# Mutating a minibinder against a streptococcal DNA methyltransferase

The target is methylated-DNA--[protein]-cysteine S-methyltransferase from Streptococcus.

Target sequence: MYYRQYYVSPIGRLSLVAGEEVLYGIWLKGQNHFQSGFKEEELADTSNPILEVTKKWLQAYFKGENPSPDDLPLAERGTAFQQRVWLALSEIPMGQIRTYGQIGKAISCQSAQAVGTAVSKNPWLILIPCHRVLPSSGHLGNYAAGEYAKRFLLRLEGLRFDKP

Starting binder: QERLEPIDEAEVRELMLYLPKEAREHMIKYLREDYAGYPEQMAKVDRLEKLAEKLPEKHEEQLRRRAEARRRQ

Modelled complex:
């Protein structure tokens, strides 16, 4: 049984999906790959303990705190390659950035394009911090939840983009 | 099709104390879009908008404190 709740955030409505013991995803309404892997009829619109912890985590994050992701057990999702990319993303500290090439180097992958594709399919928006990855150009780059959301999250984390 | 939970007015009010003005405005916009047609919920949105209009200095200081804390980590 899969459970869904919404969280209204400063970047828009977040959809949260959990099972009995693990979180399956966090998505922004309208983002690419929204609720990937789930049909609407599979989702019960009711809370559970995982969803309540997730909402508390998001509240702390948007208040400007640095809550530990370790309190949120994540489902096993994605290919082995995607999991390596997402693990590398999870290690980027709040307030820091990496390039796609740096993520590739960390996982011994020479293809920044393959890394970028895996980054775009991250099912846990914010929690797995794909907003902290930028192209080497220094431009804001693409983000599953759009440019406004990415800029907002980075600014919340203390990064300023005075010049695009 | 989508079933939205009632607005938790207290949780939104608490969050807005930590947000910059633009973010509070976007939050109000999103709430109005999502809860259009639900008068009881829209009454909550109206109260939250009035609060959001009164808070500019407090969230600027909290944004500054957040940036300073991250630099120490």
């Amino acid at each position: 049984m899969y459970y869904r709740q919404y969280y209204v955030s400063p970047i828009g409505r977040l959809s949260l999906v959990a099972g009995e013991e693990v979180l399956y995803g966090i998505w922004l309404k309208g983002q690419n790959h929204f609720q990937s892997g789930f049909k609407e009829e599979e989702l019960a619109d009711t809370s559970n303990p995982i969803l309540e912890v997730t909402k508390k985590w998001l509240q702390a994050y948007f208040k400007g705190e640095n809550p530990s992701p370790d309190d949120l057990p994540l489902a096993e999702r994605g290919t082995a390659f995607q999991q390596r990319v997402w693990l590398a993303l999870s290690e980027i500290p709040m307030g820091q950035i990496r390039t796609y090439g740096q993520i590739g180097k960390a996982i011994s992958c020479q293809s920044a394009q393959a890394v970028g594709t895996a980054v775009s399919k991250n099912p846990w928006l914010i929690l797995i911090p794909c907003h902290r990855v930028l192209p080497s150009s220094g431009h804001l780059g693409n983000y599953a939840a759009g440019e406004y959301a990415k800029r907002f999250l980075l600014r919340l984390e203390g990064l300023r983009f005075d010049k695009p | 099709q989508e079933r939205l939970e009632p607005i938790d007015e207290a949780e939104v009010r608490e969050l807005m104390l930590y947000l910059p003005k633009e973010a509070r405005e976007h939050m109000i916009k999103y709430l109005r879009e999502d809860y259009a047609g639900y008068p009881e919920q829209m009454a909550k949105v109206d109260r939250l908008e009035k609060l959001a209009e009164k808070l500019p200095e407090k969230h600027e200081e909290q944004l500054r404190r957040r940036a300073e804390a991250r630099r120490r980590q």

All structures and binding effects here come from computation, not from measurement.

## Variant 1

Would L15K/R66L be expected to mature affinity?

Prediction: No, it erodes affinity relative to the starting design, our template. In helix 1, binder Leu15 packs against target Pro10, Phe62 and Lys63. Lysine leaves that patch for target Tyr7 and the Val8 backbone. Position 66, in helix 4, makes no lasting contact either way, so lost hydrophobic packing is the likelier cause.

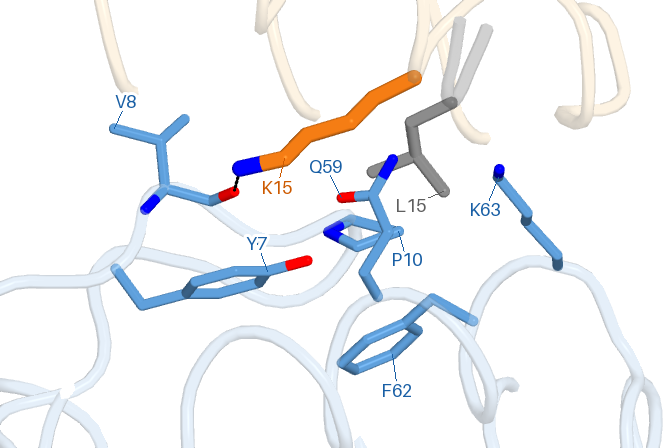
L15K near target Tyr7, Pro10 and Phe62, with the old side chain gray, the new one orange and target residues blue. These views use one predicted model apiece and draw its polar contacts as dashes; some don't hold up in repeat predictions, and the text doesn't count them.

## Variant 2

Does E2A/R70H make the binder stick better in the model?

Prediction: No, binding stays roughly where it was. Alanine gives up the salt bridge from binder Glu2, in the N-terminal loop, to target Arg13. In helix 4, Arg70 only grazes target Gly64, whereas histidine hydrogen-bonds to its backbone and packs against target Glu65 and Asn66. Loss and gain may cancel.

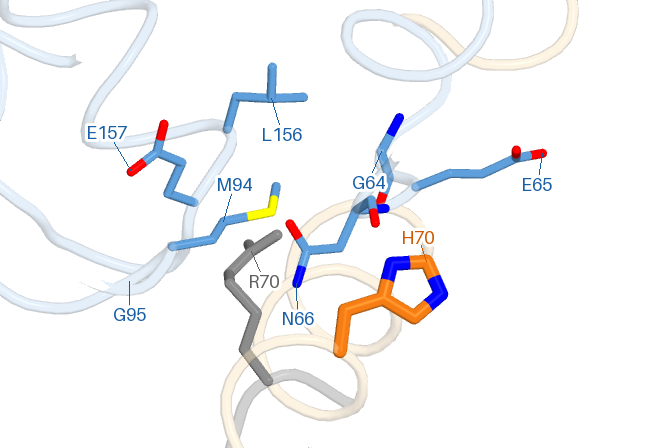
R70H beside target Gly64, Glu65 and Asn66.

## Variant 3

Does L4W/E14Y cost us any predicted binding?

Prediction: Yes, binding is lost. The binder's loop residue Leu4 rests on target Tyr6 and Arg13, while the bulkier tryptophan finds no steady partner. In helix 1, Tyr14 trades a salt bridge with target Lys63 for a hydrogen bond and packing. Either mutation could be responsible.

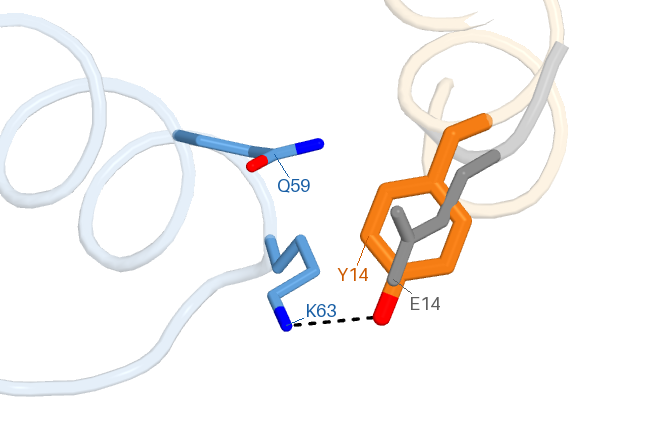
E14Y beside target Gln59 and Lys63.

## Variant 4

Does the H59Y variant retain less computed affinity than the template?

Prediction: No, it holds more, and becomes the template. Neither histidine nor tyrosine at this helix 4 position keeps contact with the target. Elsewhere, binder Glu2 gains packing against target Lys29. The effect may be indirect; the contacts do not explain it.

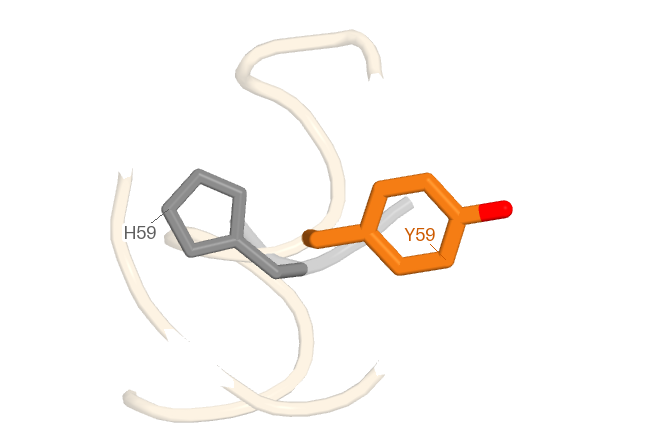
H59Y, with no target residue close enough to draw.

## Variant 5

Would E14D/E22T count as affinity-maturing in the model?

Prediction: No, affinity falls. The shorter Asp14 preserves both the packing and the salt bridge with target Lys63. In helix 2, binder Glu22 merely brushes target Tyr148 and Arg155, and threonine loses even that. Binder Glu2 and Val12 also lose contacts, but no clear cause emerges.

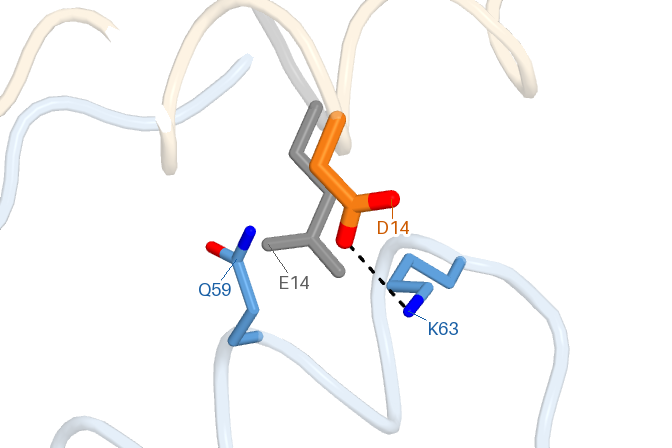
E14D beside target Gln59 and Lys63.

## Variant 6

In your view, does L19F improve predicted binding?

Prediction: No, it makes binding worse. Binder Leu19, in the loop after helix 1, packs against target Pro10 and Phe152. Phenylalanine keeps Pro10 but exchanges Phe152 for Phe62, which binder Leu15 stops touching. The larger ring may crowd its neighbour away.

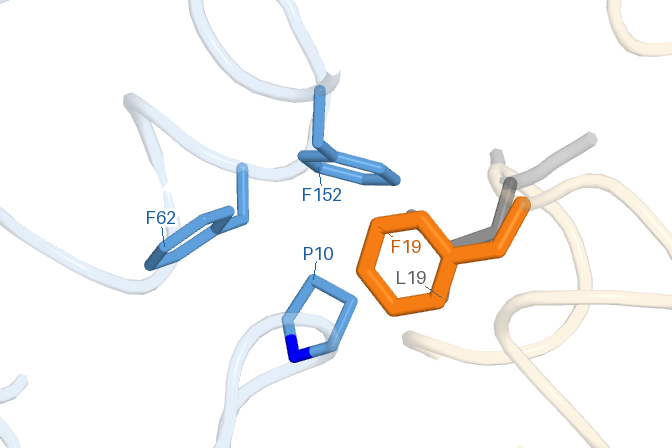
L19F among target Pro10, Phe62 and Phe152.

## Variant 7

Is there a modelled binding cost to P20K/L31R?

Prediction: Yes, a large one, and the variant cannot be placed reliably on the target. In the template, Leu31 of helix 2 packs against target Val8, while loop residue Pro20 has no steady contact. Putting a charge against valine could be harmful, as could removing a proline that stiffens the loop. Both remain conjectures.

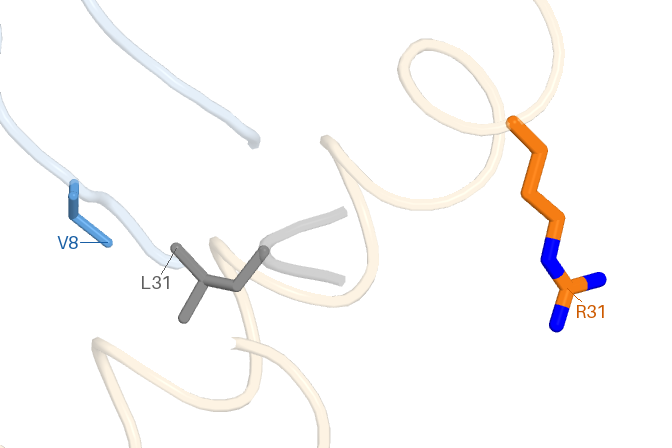
L31R near target Val8, with the variant laid onto the template's pose.

## Variant 8

Is Q73N predicted to retain less affinity than the template?

Prediction: Yes, it retains less. The binder's terminal Gln73 hydrogen-bonds to target Asn66, whereas asparagine, one methylene shorter, makes no lasting contact. Reach may matter, but distant contacts shift too, including lost packing by binder Val12 and Glu14.

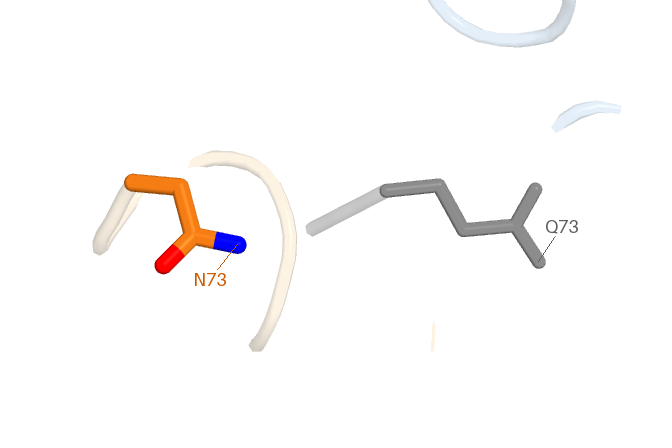
Q73N, with the old binder laid onto the new pose and no target residue close enough to draw.

## Variant 9

Should we expect E2Y/A67K to mature affinity?

Prediction: No, it erodes affinity sharply. Binder Glu2 forms salt bridges with target Arg13 and Lys29 and hydrogen-bonds to target Tyr6; tyrosine keeps none of this. In helix 4, Ala67 packs against target Glu157, while lysine only skims target Leu156. Since variant 2 tolerated losing Glu2, charge alone may not explain the drop.

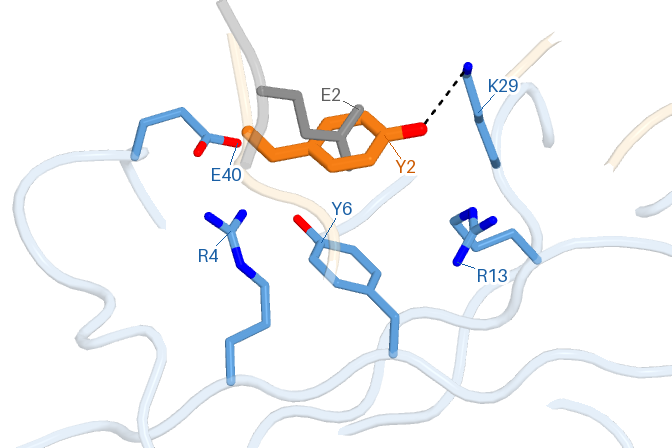
E2Y near target Tyr6, Arg13 and Lys29.

## Variant 10

Does M27T give the binder a better predicted grip?

Prediction: No, binding stays about level. In helix 2, Met27 packs against target Ser9 and Pro10, which the smaller threonine touches only lightly. New contacts elsewhere, including a salt bridge from binder Glu60 to target Arg155, may compensate.

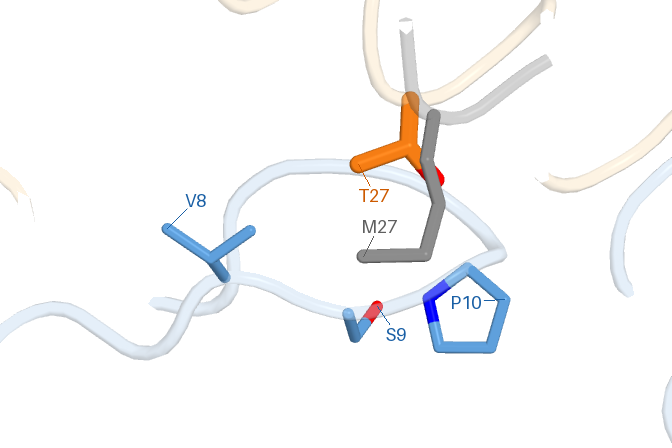
M27T beside target Val8, Ser9 and Pro10.

## Variant 11

Does E11Q/Q62I sacrifice any computed binding?

Prediction: No, it gains binding, and becomes the template. In helix 1, Glu11 makes a backbone hydrogen bond to target Gln59. Glutamine, which can both donate and accept, keeps it and adds hydrogen bonds to target Gln59 and the Val8 backbone, plus packing on target Tyr7. Binder position 62, in helix 4, has no steady contact before or after. This pair cannot tell us which mutation helps.

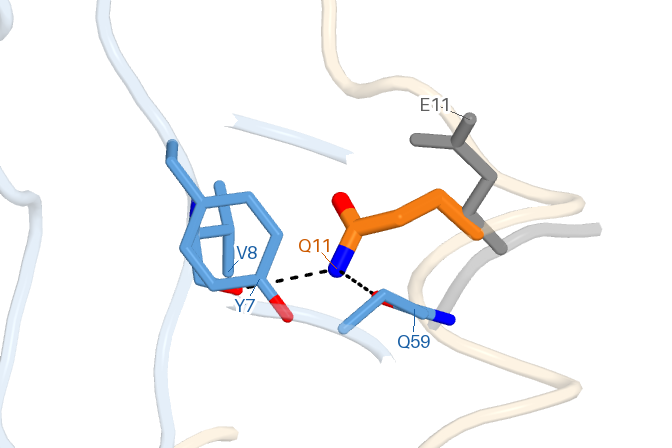
E11Q among target Tyr7, Val8 and Gln59.

## Variant 12

Does E14Y alone leave less modelled affinity than the template has?

Prediction: Yes, it leaves less. Binder Glu14 hydrogen-bonds to target Gln59 and forms a salt bridge with target Lys63. Tyrosine still packs on and hydrogen-bonds to Lys63, but loses the charge pairing and the Gln59 bond. A neutral ring seems a poor substitute, and probably contributed in variant 3.

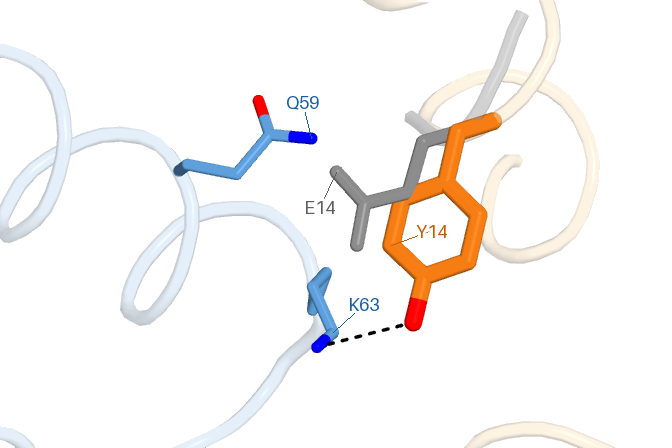
E14Y beside target Gln59 and Lys63.

## Variant 13

Would L15N be an affinity-maturing mutation, by prediction?

Prediction: No, it erodes affinity severely. Binder Leu15 packs against target Pro10 and Phe62; asparagine abandons both and hydrogen-bonds to target Tyr7. As with lysine, a polar contact apparently cannot repay the lost hydrophobic fit.

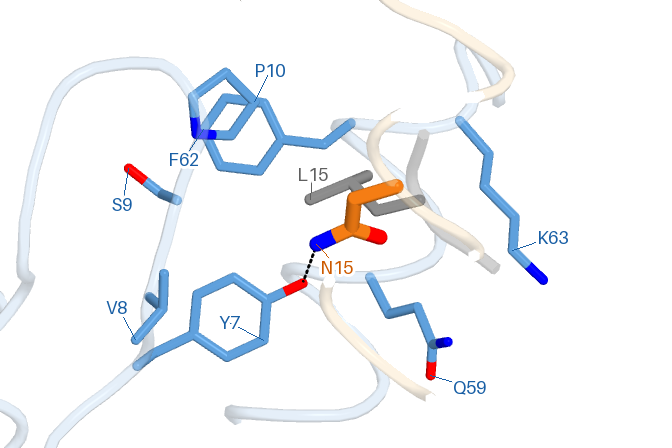
L15N near target Tyr7, Pro10 and Phe62.

## Variant 14

Is E5Q/M27I expected to make the binder stick better?

Prediction: Yes, it improves binding, and becomes the template. The binder's loop residue Glu5 already contacts target Gln5 and Tyr6. Glutamine keeps these partners and adds hydrogen bonds to target Asp45 and the Arg4 backbone, plausibly because a neutral amide can approach an acid without repulsion. Binder Arg3 also gains bonds to the target backbone at Glu40 and Leu43. Ile27 packs on target Ser9 and Pro10 as methionine did. The contacts point toward position 5, though neither mutation is tested alone.

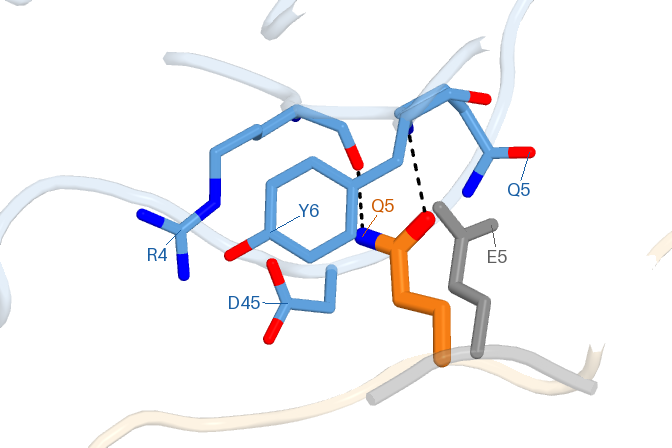
E5Q among target Arg4, Gln5, Tyr6 and Asp45.

## Variant 15

Do we pay anything in predicted binding for E14Y/L19F?

Prediction: Yes, much binding is lost. Binder Tyr14 again forfeits the salt bridge to target Lys63 and the bond to target Gln59, which binder Gln11 also releases. Phe19 reaches target Phe62 and Phe152 as well as leucine's partner, Pro10, yet the extra packing brings no rescue. Each mutation was also unfavorable alone.

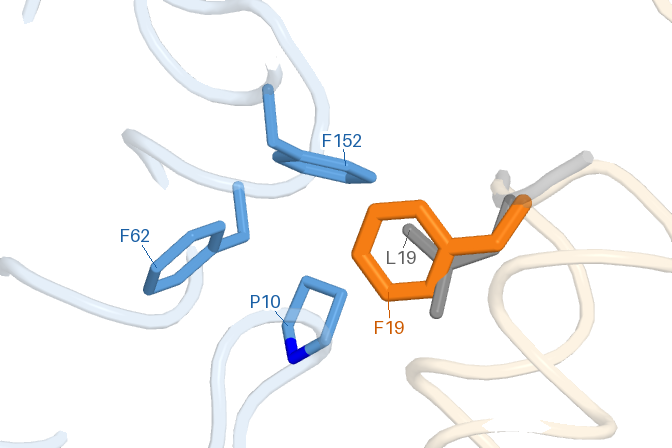
L19F among target Pro10, Phe62 and Phe152.

## Variant 16

Does the Q11E/L15F variant keep less computed affinity than the template?

Prediction: Yes, far less. Binder Glu11 still contacts target Gln59 but lets go of target Tyr7 and Val8. Phe15 retains leucine's packing on target Phe62 and extends to Tyr7. The ring may be too bulky, taking space that residue 11 had used.

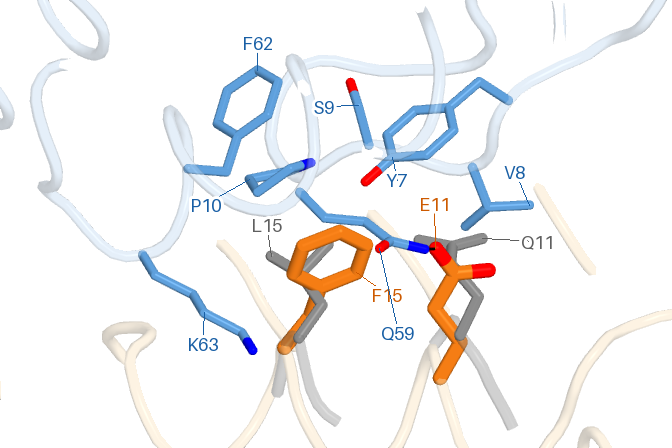
L15F and Q11E near target Tyr7, Val8, Gln59 and Phe62.

## Variant 17

Would Q11E on its own be predicted to mature affinity?

Prediction: No, affinity stays flat. Glutamate keeps the packing on target Tyr7 and its backbone bond to target Gln59, and glutamine's additional hydrogen bonds prove dispensable in this template. That implicates L15F in the previous drop, and cautions against crediting E11Q alone for variant 11.

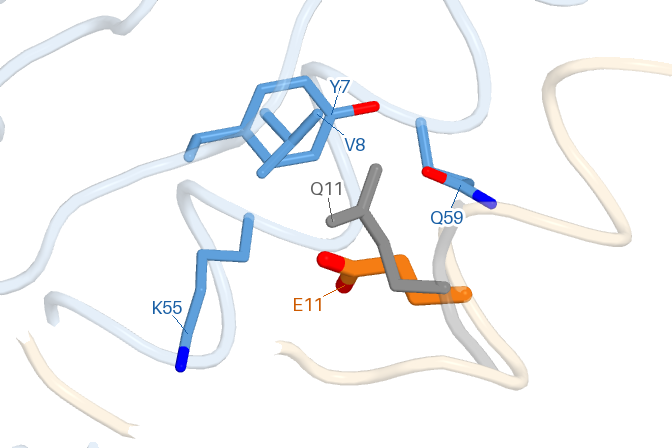
Q11E near target Tyr7, Val8 and Gln59.

## Variant 18

Does A69N/Q73D strengthen modelled binding?

Prediction: No, binding hardly moves, and the template stays. Binder Ala69, in helix 4, and the terminal Gln73 both pack against target Glu65, with Gln73 also hydrogen-bonding to it. Asn69 only grazes Glu65, and Asp73 only grazes target Asn66. New packing by binder Arg66 and Arg70 may offset this. Shortening residue 73 is evidently not always costly.

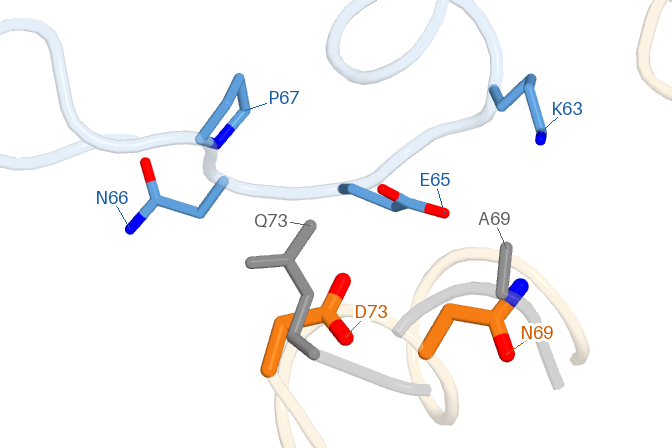
A69N and Q73D near target Glu65 and Asn66.

## What the predictions favor

The best design is variant 14, carrying E5Q/E11Q/M27I/H59Y/Q62I. It is predicted to bind far better than the starting design, with a confidently modelled interface.

Final binder: QERLQPIDEAQVRELMLYLPKEAREHIIKYLREDYAGYPEQMAKVDRLEKLAEKLPEKYEEILRRRAEARRRQ

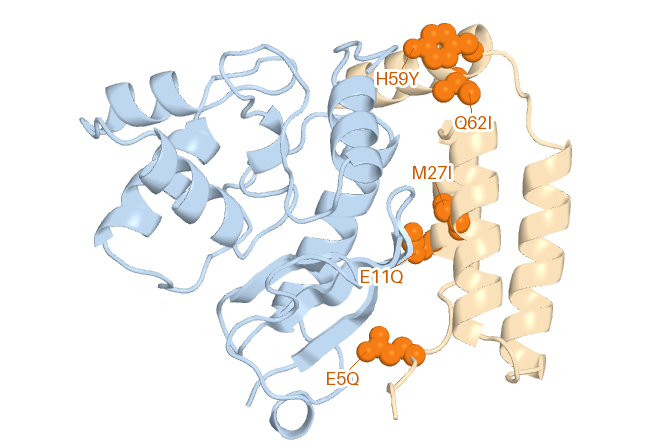
The final complex, with the target pale blue, the binder pale orange and side chains that differ from the start as orange spheres.

The predictions favor moderately sized aliphatic side chains against the target's Val8, Pro10 and Phe62. Binder Leu15 and Leu19 have the clearest support, with Ile27 and Leu31 completing the patch, although position 27 tolerates threonine. Binder Tyr18, Ala23, His26 and Tyr30 extend the interface but go untested.

Around this core, they favor Glu14 facing target Lys63, and acids at binder positions 2 and 34 facing target Arg13 and Lys29, though Ala2 is tolerated alongside His70. Glutamine at binder position 5 appears to suit target Asp45 and the nearby strand, while position 11 accepts glutamine or glutamate. Binder Tyr59 is worth keeping despite lacking steady contact, and Ile62 may be too.

They disfavor polar or aromatic replacements for binder Leu15, phenylalanine at 19 and tyrosine at 14. The pairs P20K/L31R and E2Y/A67K are also best avoided. This target appears to reward matched size and charge more than added bulk.